Nanobody substitutions against a phosphoribosyltransferase domain-containing protein

The target was a bacterial phosphoribosyltransferase domain-containing protein, possibly a single domain of it.

Target sequence: MSGPVGVLLDLLFPPKCVFCGRLLTSGERDFCARCQRELPWLAGPEAEQTGEFFTLCASPLAYRDQVRDSIRRYKFKGRQGYHKAYGRLVAQCVHDHLDGRWDLITWVPLSDQRRRERGYDQAFLLASAAALELGEVAVETLRKGRNTEAQSGLDGDAARRANVLGAYTAVDAELVEGKRVLLIDDVITTGATISECARILRTVGAREVVCATLARARG

Starting nanobody, numbered sequentially rather than by an antibody scheme: QLQLQESGPGLVKPSETLSLTCTVSGGSVNISLSNWGWIRQPPGKGLEWIGHIGLGGITIYNPSLENRVTISVDTSKNQFSLKLSSVTAADTAVYYCARPYLGAMSGGDFAVRGQGTLVTVSS

All structures and outcomes here were predicted rather than measured, and real binding may differ.

With S34R, the predicted complex seemed far more loosely bound than the starting design, which remained the incumbent (the best design so far). Ser34, in the binder's CDR1, had donated or accepted a hydrogen bond with target His95. With arginine there, the binder could not be placed reliably on the target. A long, charged side chain may not have fitted where a small hydroxyl had sat.

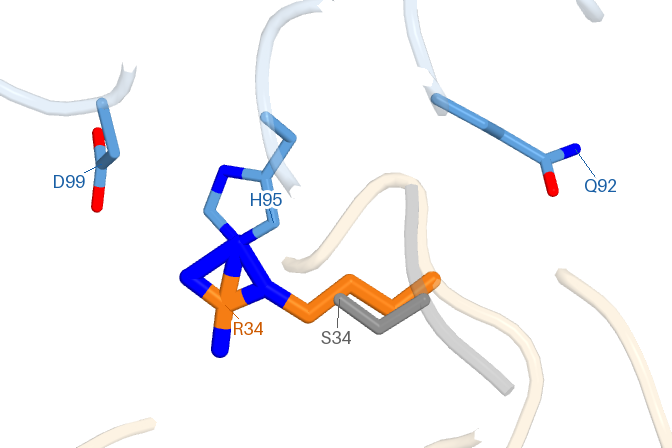
S34R near target Gln92, His95 and Asp99, with the old side chain in gray, the new one in orange and target residues in blue. The close-ups each come from a single predicted structure, whose polar contacts are dashed; only those that persist from model to model count as bonds in the text.

I58N came out as probably indistinguishable from the incumbent in predicted binding, and was not kept. Ile58 in CDR2 had only grazed target Gly27, Glu28 and Arg29, whereas asparagine made a hydrogen bond to the backbone of Arg29. The new bond may simply have repaid the cost of taking a polar amide away from water.

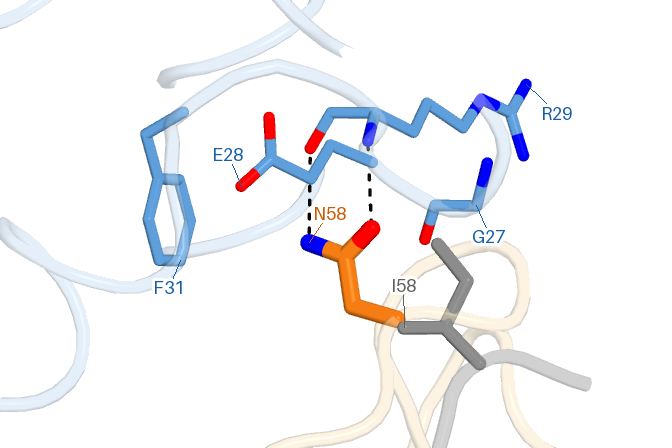
I58N near target Gly27, Glu28, Arg29 and Phe31.

L33N was predicted to render the binder less potent at binding than the incumbent, so leucine stayed. Leu33 in CDR1 had rested against Ala91 and His95 on a target helix, and the asparagine variant had no dependable bound arrangement. The two side chains are similar in size, which suggested that the nonpolar character of leucine was what suited this patch.

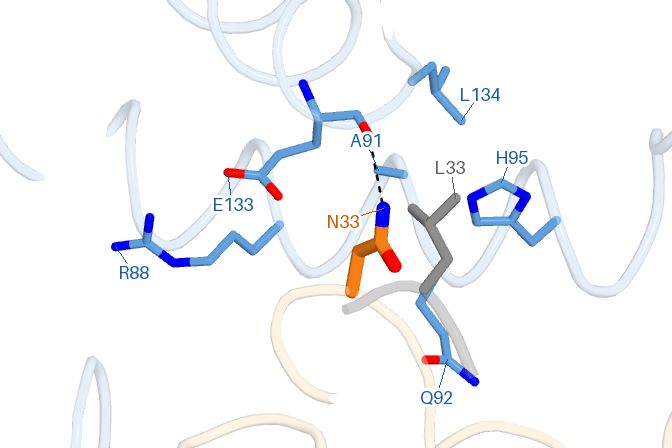
L33N near target Arg88, Ala91, Gln92, His95, Glu133 and Leu134.

With G56L, the modelled complex seemed more loosely bound than the incumbent, and the variant was dropped. Gly56 in CDR2 had made light contact with target Arg29, and leucine left the binder's position uncertain. It may have crowded the target, or the loop may have needed a backbone shape that glycine adopts more easily.

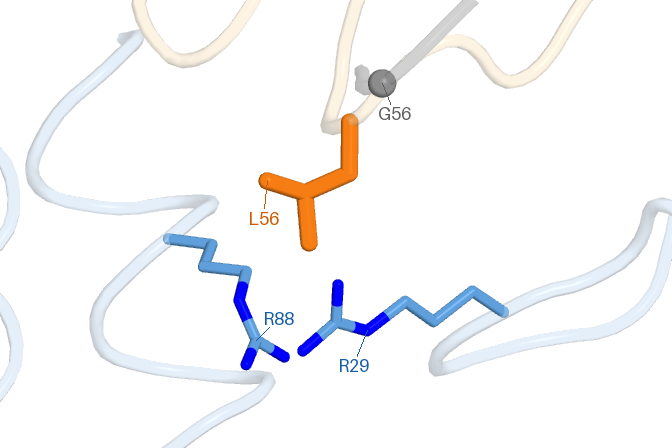
G56L near target Arg29 and Arg88.

A111L was computed to be probably tighter than the incumbent, and this variant replaced it. Ala111 in CDR3 had made no consistent contact with the target, while leucine reached target Asp96 and lay against it. Leucine cannot pair with a charge, so the gain plausibly came from a longer side chain filling space beside the helix.

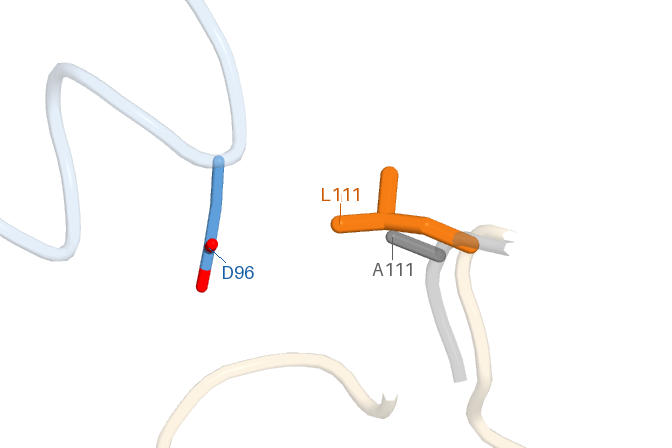
A111L beside target Asp96.

D109F was expected to make the binder far less potent at binding than the A111L incumbent, and was discarded. Aspartate at this CDR3 position had brushed target Ala43, and phenylalanine instead leaned on Pro45. A ring against proline is often favorable, so the contacts did not explain the loss. The aspartate may have helped to hold CDR3 in shape.

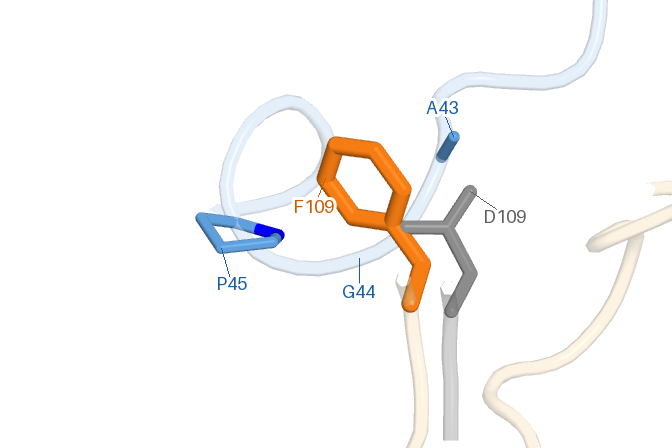
D109F near target Ala43, Gly44 and Pro45.

With R99L, the predicted complex appeared far looser than the incumbent, and arginine was retained. Arg99 in CDR3 had formed a hydrogen bond to target His95 and a salt bridge with target Asp96. Leucine could supply neither, and no trustworthy binding geometry emerged. This suggested that Asp96 needed a charged partner here, even though it accepted leucine at binder position 111.

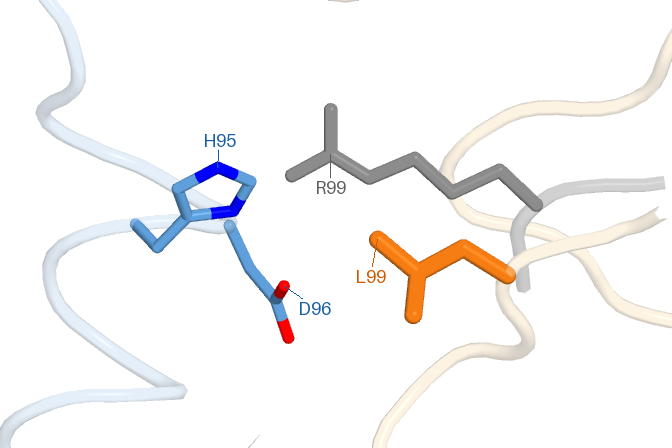
R99L near target His95 and Asp96.

L111G came out as probably far looser than the incumbent in the prediction, so Leu111 stayed. Glycine gave up the packing against target Asp96, and binder Arg99 lost its salt bridge to that residue. Binder Tyr101 gained contact with Asp96, evidently without compensating. Together with the alanine result, this suggested that bulk at position 111 added contact, and that having a side chain there supported the salt bridge.

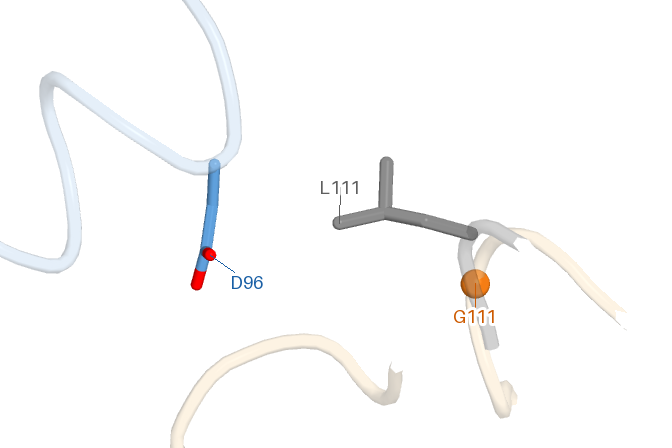
L111G beside target Asp96.

S32N was predicted to render the binder more potent at binding than the incumbent, and was carried forward alongside A111L. Neither serine nor asparagine at this CDR1 position touched the target consistently, and binder Ser34 lost its hydrogen bond to target His95. The contacts therefore did not account for the gain, although an effect on loop shape was possible.

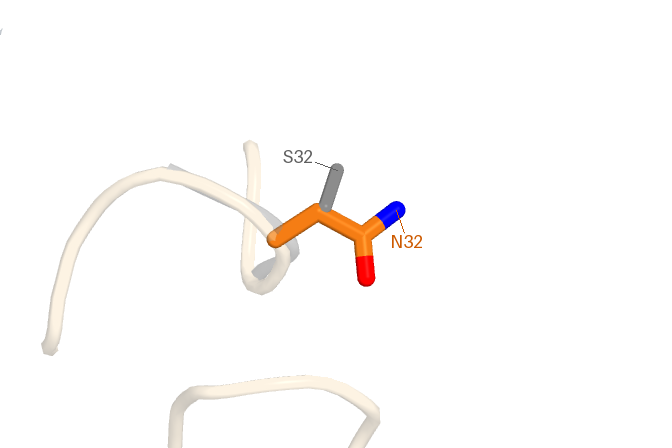
S32N, with no target residue near enough to be drawn.

With S34K, the modelled complex seemed far more loosely bound than the S32N/A111L incumbent, which stood. Binder Ser34 by then only skimmed target Gln92 and His95, yet lysine left the binder without a reliable placement. Both lysine and arginine had fared badly here, lysine when there was no hydrogen bond left to lose. Their length or positive charge was thus the likelier problem.

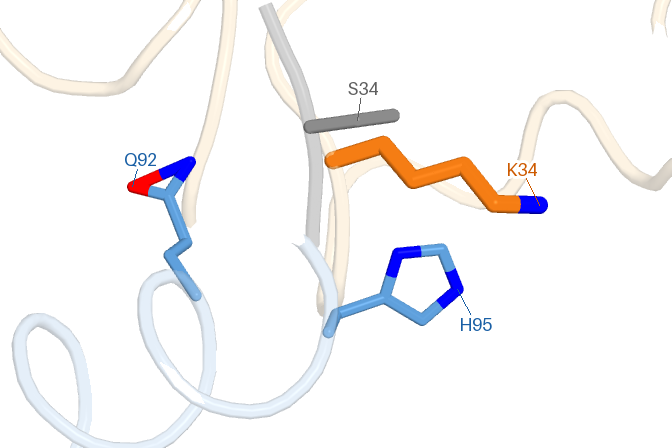
S34K near target Gln92 and His95.

P100F was probably tighter than the incumbent in the prediction, making S32N/P100F/A111L the new incumbent. Pro100 in CDR3 had no lasting contact with the target, and phenylalanine only just reached target Asp96. Elsewhere, binder Leu33 gained packing against target Glu133, while binder Ile58 eased away from target Arg29. With so little direct contact, the ring may have acted by adjusting CDR3 or the way the binder sat.

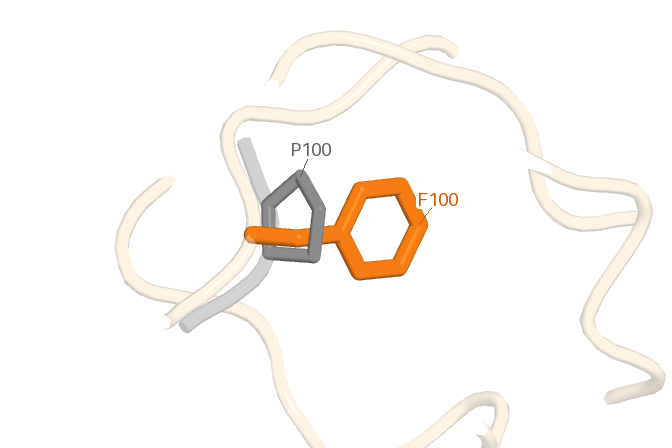
P100F, with no target residue close enough to be shown.

Y101R was expected to leave the binder far less potent at binding than the incumbent, and was not adopted. Tyr101 in CDR3 had lain against target Ala43, Gly44 and His97, of which arginine kept only Ala43. Binder Ile60 and Glu66 lost their packing and salt bridge, respectively, with target Arg37, and binder Arg99 lost its hydrogen bond to the backbone of target His95. New packing by binder Leu33, Ile58 and Leu102, on target Leu134, Arg29 and Cys93 in turn, did not make up for this. The flat ring probably bridged the target's loop and helix better than a flexible, charged chain could.

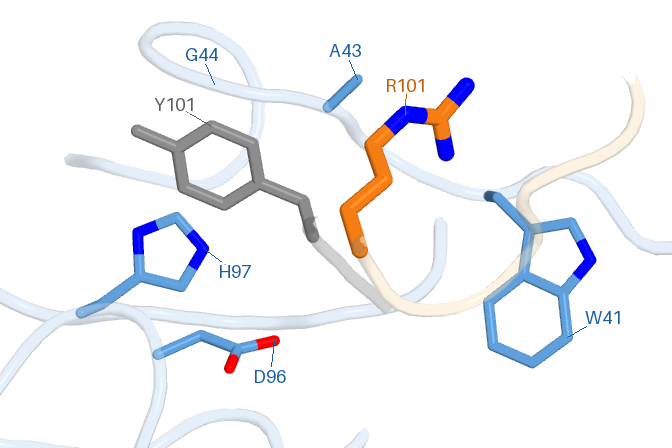
Y101R near target Trp41, Ala43, Gly44, Asp96 and His97.

With F100G, the computed complex seemed far more loosely bound than the incumbent, so Phe100 was kept. Local contact stayed faint, with glycine grazing target Gln92 as well as Asp96. However, binder Ile60 and Glu66 again let go of target Arg37, and binder Arg99 lost its bond to the backbone of target His95. Glycine has neither the rigidity of proline nor the bulk of phenylalanine, and may have left CDR3 too mobile to position the rest of the interface.

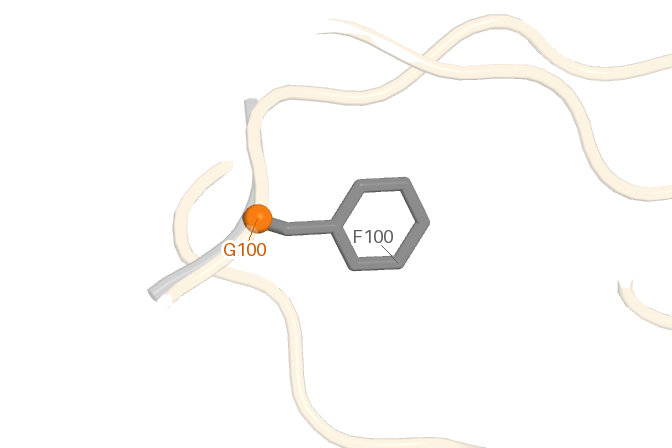
F100G, with no target residue near enough to appear.

L102H came out as probably far looser than the incumbent in predicted binding, and was dropped. Leu102 in CDR3 had nestled among target Trp41, Pro60, Leu89 and Gln92, with its backbone hydrogen-bonded to target Asp96. Histidine kept most of this, exchanged Leu89 for Cys93, and added hydrogen bonds to target Asp96 and the backbone of target Leu42. Meanwhile, binder Ile60 and Glu66 lost their hold on target Arg37. The extra bonds apparently did not repay that loss and the cost of putting a polar ring in a largely hydrophobic pocket.

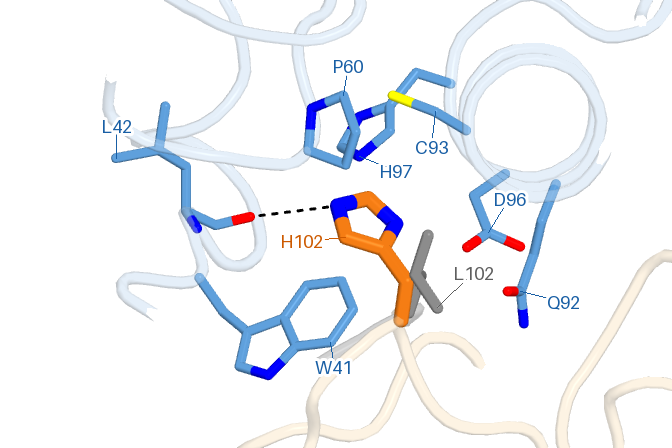
L102H near target Trp41, Leu42, Pro60, Gln92, Cys93, Asp96 and His97.

I58H was predicted to leave the binder about as potent at binding as the incumbent, and was not carried forward. Binder Ile58 had lightly touched target Gly27 and Arg29. Histidine hydrogen-bonded to the backbone of Gly27 and packed against target Glu28 and Arg29. As with asparagine, closer contact brought no clear benefit, suggesting that this position contributed little.

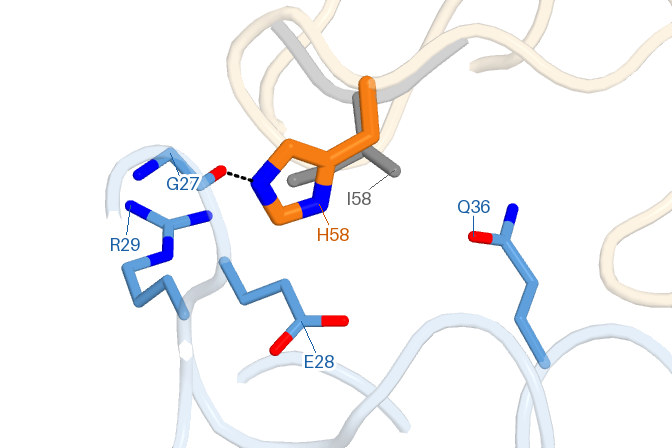
I58H near target Gly27, Glu28, Arg29 and Gln36.

The best design overall was S32N/P100F/A111L. It was predicted to bind far better than the starting nanobody, and its interface was modelled with confidence.

Final sequence: QLQLQESGPGLVKPSETLSLTCTVSGGSVNINLSNWGWIRQPPGKGLEWIGHIGLGGITIYNPSLENRVTISVDTSKNQFSLKLSSVTAADTAVYYCARFYLGAMSGGDFLVRGQGTLVTVSS

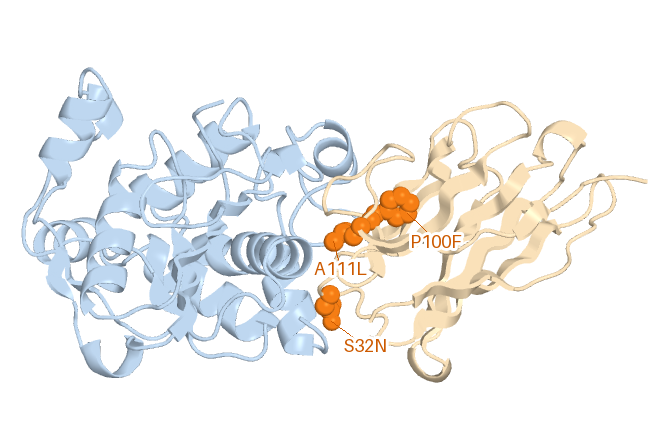
The whole final complex, with the target in pale blue, the binder in pale orange and the S32N/P100F/A111L side chains as orange spheres.

The predictions favored a binder whose CDR3 engaged target Asp96 and its surroundings. That meant a positive Arg99 for the salt bridge, an aromatic Tyr101 across target Ala43, Gly44 and His97, a hydrophobic Leu102 in the pocket by target Trp41, and a leucine-sized side chain at position 111. In CDR1 they favored a nonpolar Leu33 against target Ala91, His95 and Glu133, and a small Ser34. They also preferred binder Asn32, Phe100 and Asp109, for reasons that direct contacts did not establish.

Several other binder residues contributed to the final interface but were never varied. Asn35 hydrogen-bonded to target Gln92, Leu55 met target Arg29 and Phe31, and Ile60, Tyr61, Met105 and framework Glu66 gathered around target Arg37.

On the binder, the predictions disfavored long positive side chains at 34 and 101, polar replacements for the leucines at 33 and 102, bulk at 56, glycine at 100 or 111, and hydrophobic replacements for the charges at 99 and 109. New hydrogen bonds at 58 or 102 brought no predicted gain, and the favored designs were those that preserved the hydrophobic packing and the salt bridges to target Asp96 and Arg37.